# Editing a minibinder against a Rotaria EGF-like domain-containing protein

The target was an EGF-like domain-containing protein from Rotaria.

Target sequence: MSIVGSVVLSASLYASMYNQSCSACQENRYQTCSSTTNACQCPGNSYWNGSMCQLKLFQNAACRQIDACRSDLNLSCIINSYGEFTQCLIVEMMF

Starting binder: NLLNMLKELKKQAEELIKMLKEEAKESSGKDKKFFEKIAAIAEGIKKRIEFDIAIAASLNGSDEEAVEILREGRNELRNEVKYLYMAMLKKKNQ

A model of the two together, with the target as the first chain:
């Protein structure tokens, strides 16, 4: 057991209950217990950003993960030619 | 049915990941890094699909609200997979 391992475990001890069974969902991270999935999840139109539930973003907002944008408005978090997330923009899906 | 749709989406994500890793292997420099980053994103999407499969497998088929929530989630995940596939093709053709 290393000191590095202990630090990681300490951060992990304070890690999220996101997607865990409902027992102590973290209100300070805006998680709620979903009765449908019996798991701590984000409320409607929000996404888990790694630390907390955050409202999904509208067009032209800067975004940093694939599910950050209002997909119900056909917005995707655009990836540039360097593989970096940029902003929420409308994307036409081809069949 | 929902479980089969999710399993099919997982297979599509796995195929995309395979294609991205092959492209990375055949690429160098910035292009290799692009394909590796997209593959990592696709692995995350696959894990989210796997979570939904586990939920769908445990559902009573008569829980229509739960089925609809998972169907909406599946549609979102499918769009994410399709977007990454298009991003891969756009990069390949540059």

All structures and outcomes below are computed predictions rather than measurements, and real binding may differ.

## Candidate 1: K82→Q

With K82→Q in the binder's helix 3, computed binding went down. Lysine had rested against target M93, whereas glutamine met M94. Lysine's longer hydrocarbon stem may suit this greasy stretch better, though the contacts say little more. The starting design was kept.

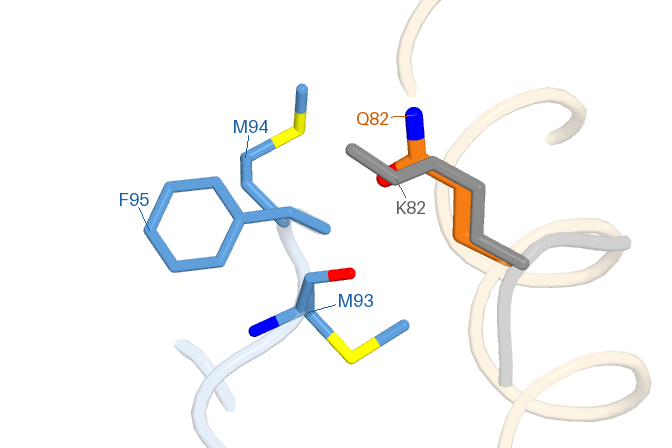
K82→Q is shown with the old side chain in gray, the new one in orange, and target M93, M94 and F95 in blue. In every panel, a dashed line is a polar contact in that particular model; the discussion ignores those that don't recur across predictions.

## Candidate 2: F34→T/I55→Y

The helix 2 pair F34→T/I55→Y was expected to reduce affinity sharply. F34 had covered target S81, Y82 and G83, and I55 had touched target T37, but the edited binder could not be placed reliably. Threonine may cover too little surface, or tyrosine may crowd its site.

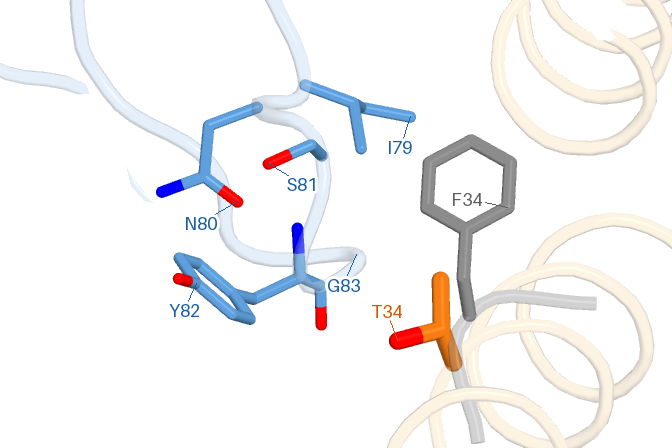
F34→T is shown beside target S81, Y82 and G83.

## Candidate 3: Y83→K

Computed binding fell steeply with Y83→K in helix 3. The tyrosine had lain against target I78, I79 and V91 and hydrogen-bonded to the I79 backbone. With lysine, no dependable complex emerged. This single edit suggests that the hydrophobic patch suits a broad ring much better than a flexible, charged chain.

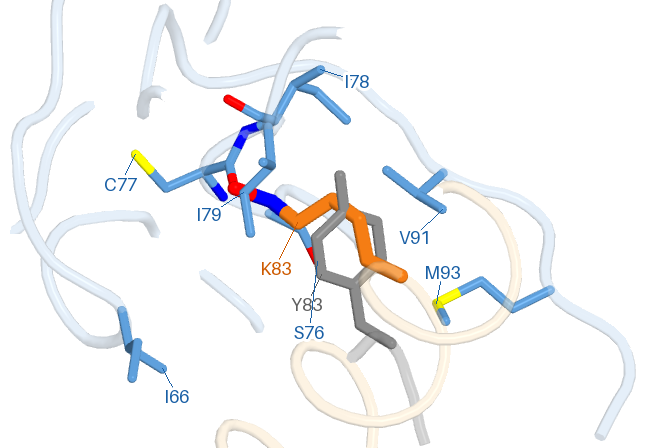
Y83→K is shown among target I78, I79, V91 and their neighbours.

## Candidate 4: R78→Q/N79→R

R78→Q/N79→R, in helix 3, was expected to enhance affinity and became the best design so far. Binder position 78 had no lasting target contact before or after. N79 had only grazed target M93, but arginine reached target S71, N74 and M93 and hydrogen-bonded to S76 and the backbones of N74, L75 and V91. Its guanidinium group can donate to several oxygens at once, a plausible reason for the gain, although neither edit was tested alone.

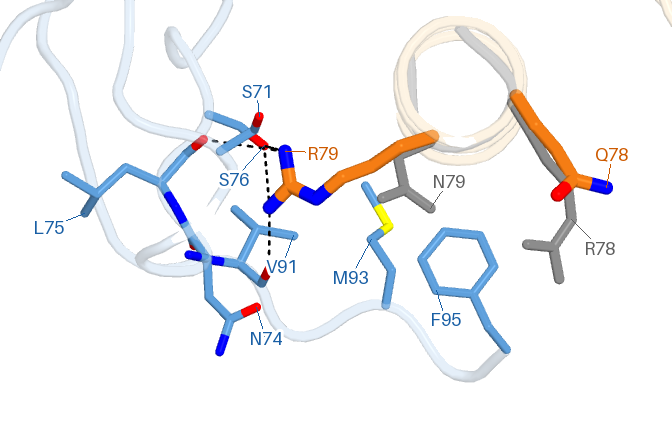
R78→Q/N79→R is shown with target S71, N74, L75, S76, V91 and M93.

## Candidate 5: E80→D/Y83→Q

Adding E80→D/Y83→Q to helix 3 of candidate 4 lowered computed binding. Either acid at binder position 80 touched target I66. Glutamine stayed against target I78 and I79 and bonded to the C77 and I79 backbones, but lacked tyrosine's reach to I66, V91 and M93. Lost hydrophobic coverage is a likely cause, especially as binder I41 also left target I66.

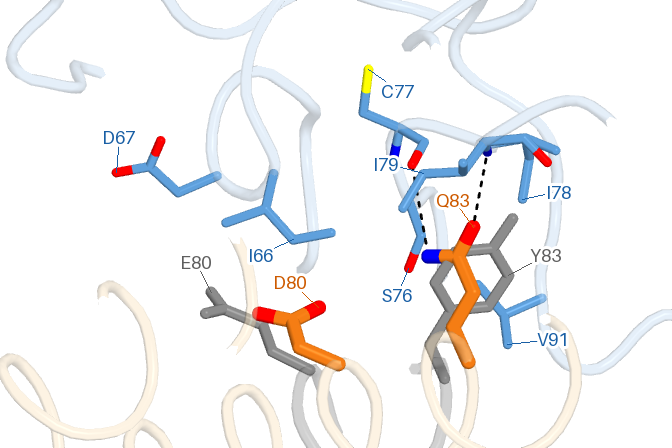
E80→D/Y83→Q is shown near target I66, C77, I78, I79 and V91.

## Candidate 6: R48→A/F51→W

Predicted affinity dropped with R48→A/F51→W in helix 2. Alanine gave up the salt bridge to target D67, and binder I45 lost touch with target I66. Tryptophan met target N19 just as phenylalanine had, so the missing charge pair is the more obvious suspect.

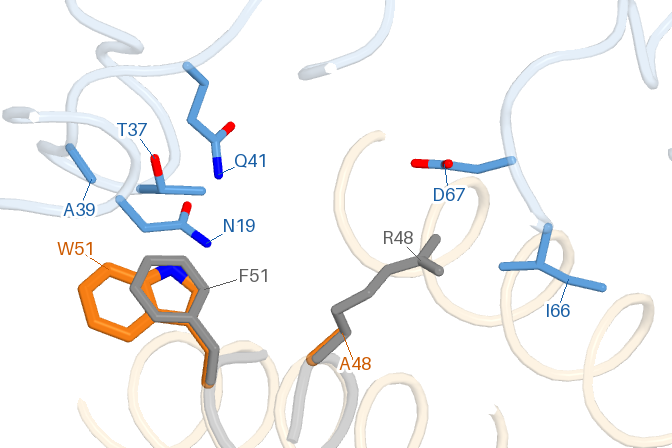
R48→A/F51→W is shown with target N19, I66 and D67.

## Candidate 7: I69→E

Computed binding went up with I69→E in helix 3, and the edit joined R78→Q/N79→R in the best design so far. Isoleucine had simply leaned on target T36, while glutamate kept that contact and added a hydrogen bond. A polar partner probably makes better use of this loop threonine. Elsewhere, binder F51 gained target T37 and binder Y83 gained target S76, while binder R79 lost target S71.

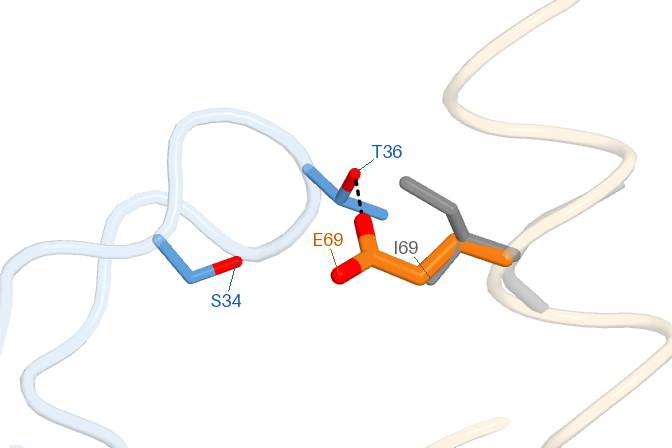
I69→E is shown next to target S34 and T36.

## Candidate 8: I41→Y/R79→K

I41→Y/R79→K left computed binding about level, so candidate 7 stayed. Lysine replaced arginine's network with a hydrogen bond to the target S71 backbone. On helix 2, tyrosine kept target F85, traded I66 for I79 and bonded to the G83 backbone. Gains at one site may have offset losses at the other.

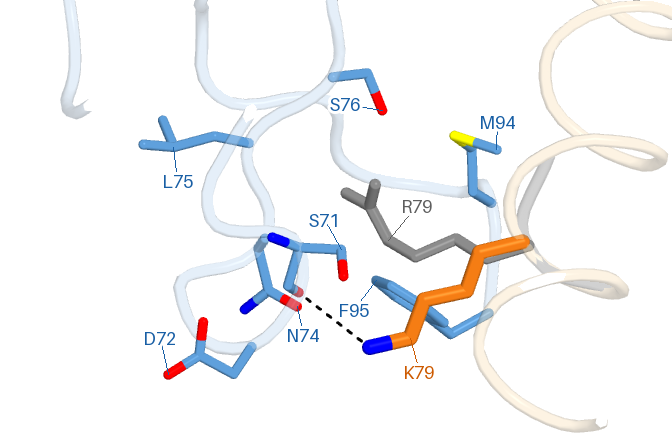
R79→K is shown with target S71, N74, L75 and S76.

## Candidate 9: F34→G/R79→Q

F34→G/R79→Q was expected to reduce affinity. Glycine hardly reached the target's S81–G83 loop, and binder K37 lost its bond to the target Y82 backbone. Glutamine still bonded to target L75 and S76, but no longer to N74 or V91. Either smaller residue could have contributed.

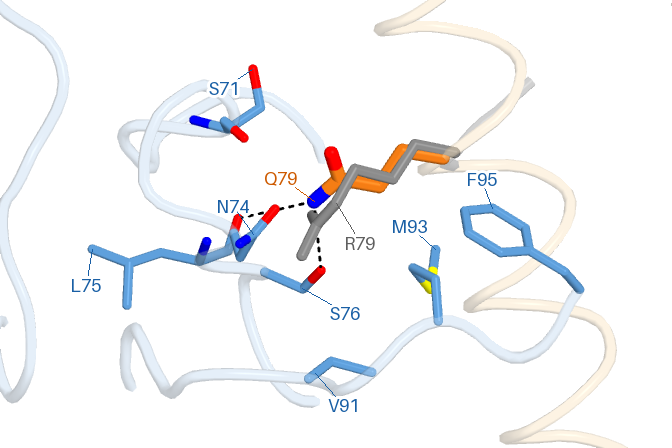
R79→Q is shown near target S71, L75, S76 and M93.

## Candidate 10: F34→K/R79→M

A large fall in computed binding followed F34→K/R79→M. The binder's placement became uncertain, leaving no new contacts to interpret. The edits removed both the ring against target S81 and G83 and arginine's hydrogen-bond donors, which methionine cannot replace.

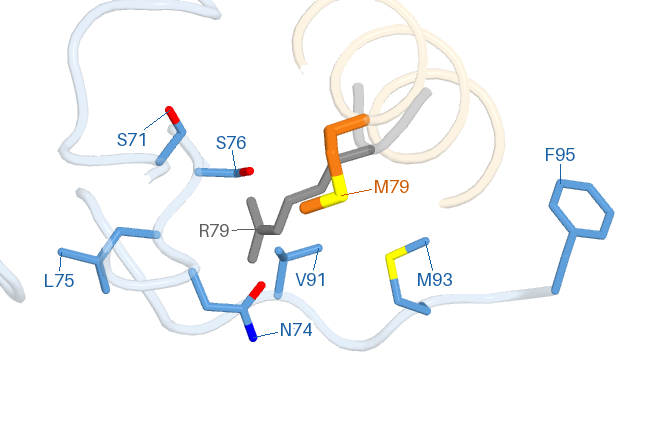
R79→M is shown beside target N74, L75, S76 and V91.

## Candidate 11: F34→R/E80→D

With F34→R/E80→D, computed binding went far down. Arginine lay along target S81, Y82 and G83 and bonded to the N80 backbone, while aspartate kept target I66. Binder F51 lost target N19 and binder K91 lost its bond to target S81, but other contacts formed. The contacts do not explain so large a drop.

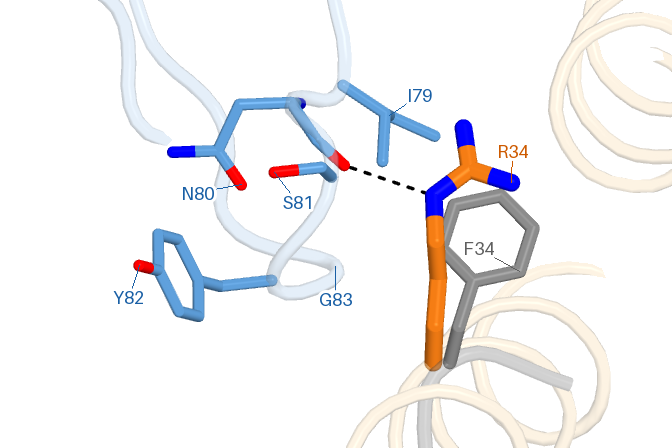
F34→R is shown with target N80, S81, Y82 and G83.

## Candidate 12: I41→M/R79→G

Lower affinity was predicted for I41→M/R79→G. Methionine touched target I79 and F85, as tyrosine had in candidate 8, but without the G83 bond. Glycine made no lasting contact, and binder Y83 lost target S76. Apparently nothing made up for the missing arginine this time.

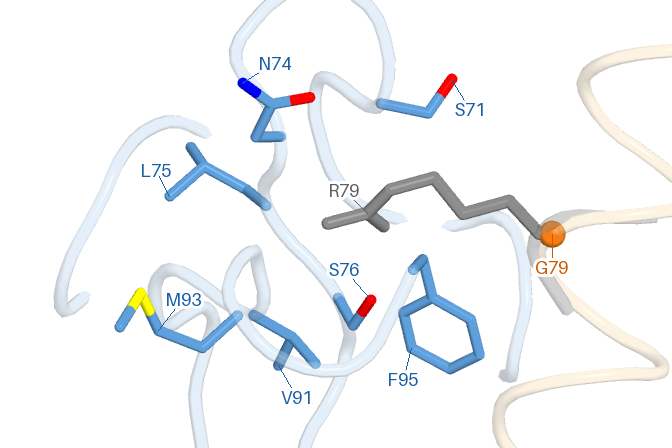
R79→G is shown facing target N74, L75, S76 and V91.

## Candidate 13: F34→N/E69→Q

F34→N/E69→Q was expected to weaken binding greatly. F34 had contacted target S81 and G83, and E69 had bonded to target T36, but the new complex was too uncertain to read. Since glutamine can still hydrogen-bond, losing the ring seems the likelier cause, though the edits were not separated.

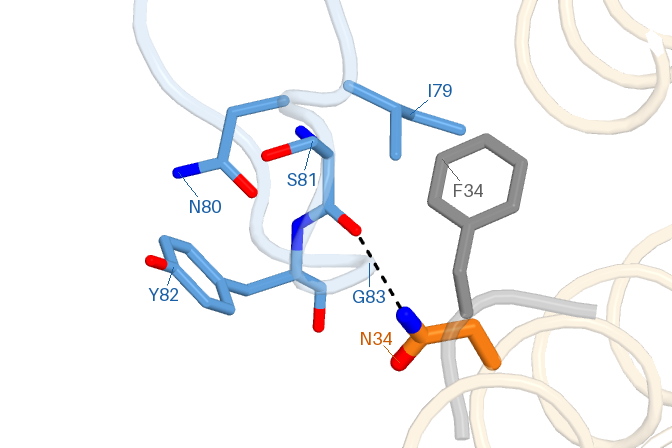
F34→N is shown by target S81, Y82 and G83.

## Candidate 14: K82→Q

K82→Q, now applied to candidate 7, sent computed binding sharply down. In this background lysine had rested against target F95, and the glutamine version had no reliable docking position. The direction matched candidate 1, again suggesting that lysine suits the target's hydrophobic tail, but the contacts do not explain the larger penalty.

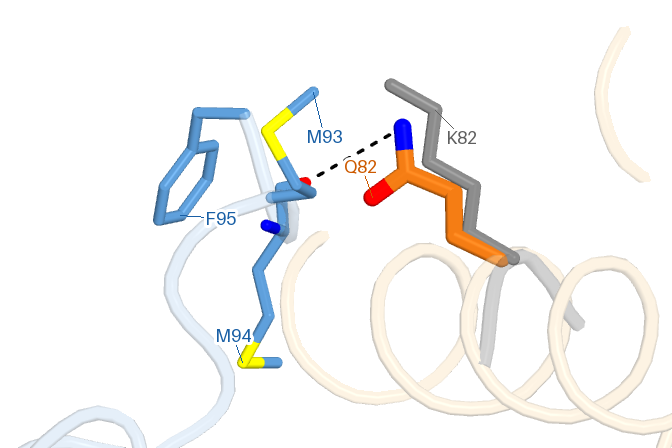
K82→Q is shown alongside target M93, M94 and F95.

## Candidate 15: K37→R/I45→V

Computed binding rose with K37→R/I45→V in helix 2, making this the best design so far. Arginine preserved lysine's bond to the target Y82 backbone and its contact with G83, and added a salt bridge to target E84. Binder F34 also regained target Y82. Valine only brushed target I66, which isoleucine had contacted more fully, so the new charge pair is the more plausible source of the gain.

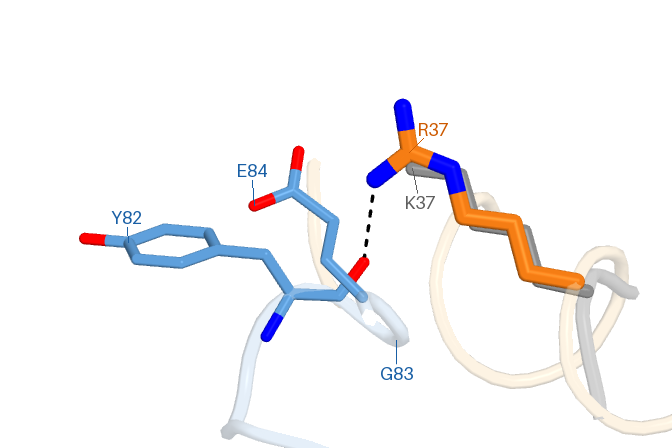
K37→R is shown with target Y82, G83 and E84.

## Candidate 16: V45→I/F51→P

V45→I/F51→P was expected to reduce affinity relative to candidate 15. Isoleucine restored the contact with target I66, but proline lost the ring's contact with target N19. Proline also lacks a backbone NH and may have disturbed helix 2.

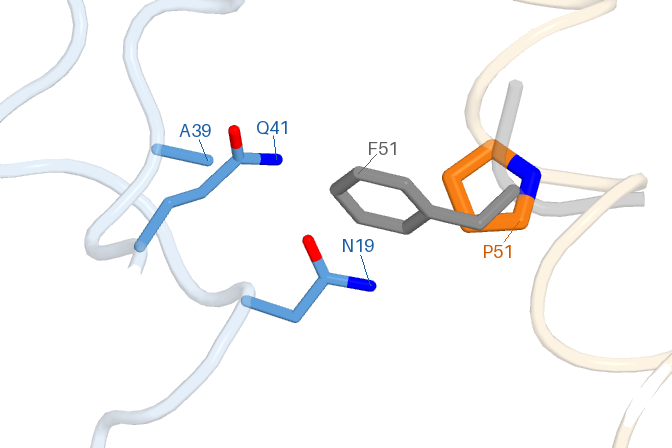
F51→P is shown near target N19, A39 and Q41.

## Candidate 17: R37→V/A66→K

Computed binding dropped heavily with R37→V/A66→K, and no trustworthy arrangement of the complex was found. Valine cannot reproduce arginine's bonds to target Y82 and E84. On helix 3, lysine may also be too bulky where alanine had sat against target T36.

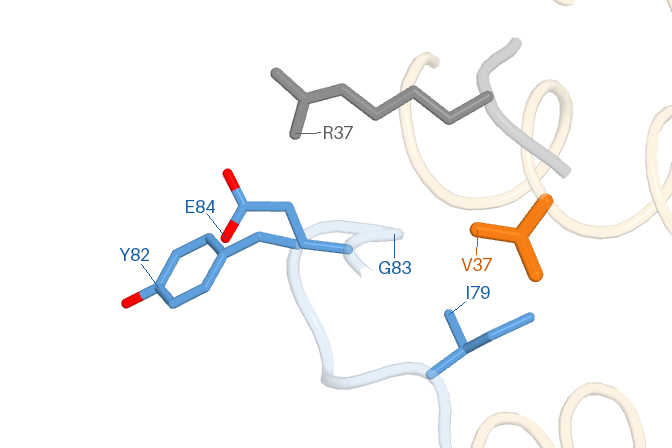
R37→V is shown laid onto the earlier design's pose, with target I79, Y82, G83 and E84.

## The resulting design: K37→R/I45→V/I69→E/R78→Q/N79→R

Candidate 15 was the best overall, with computed binding far above the start and a confidently predicted interface.

Final binder: NLLNMLKELKKQAEELIKMLKEEAKESSGKDKKFFERIAAIAEGVKKRIEFDIAIAASLNGSDEEAVEELREGRNELQREVKYLYMAMLKKKNQ

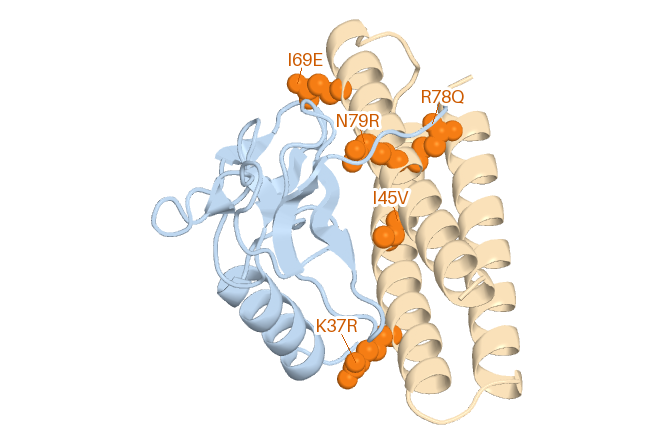
The whole final complex is shown with the target in pale blue, the binder in pale orange and side chains that differ from the start as orange spheres.

## What the predictions favor

On binder helix 3, the predictions favor tyrosine at 83 over the hydrophobic patch of target I78, I79 and V91, lysine at 82 beside the target's tail, and a hydrogen-bonding glutamate at 69 for target T36. Single edits support each of these. They also favor arginine at 79 for target S76 and nearby backbone oxygens, although lysine held level when paired with I41→Y.

On helix 2, where all the evidence came from paired edits, they favor phenylalanine at 34 against the target's S81–G83 loop, arginines at 37 and 48 for target E84 and D67, and a hydrophobic or aromatic residue at 41 against target F85.

They argue against replacing the binder's rings at 34 and 83 with small, polar or charged residues, stripping hydrogen-bond donors from 37, 48 or 79, and placing glutamine at 82 or proline at 51.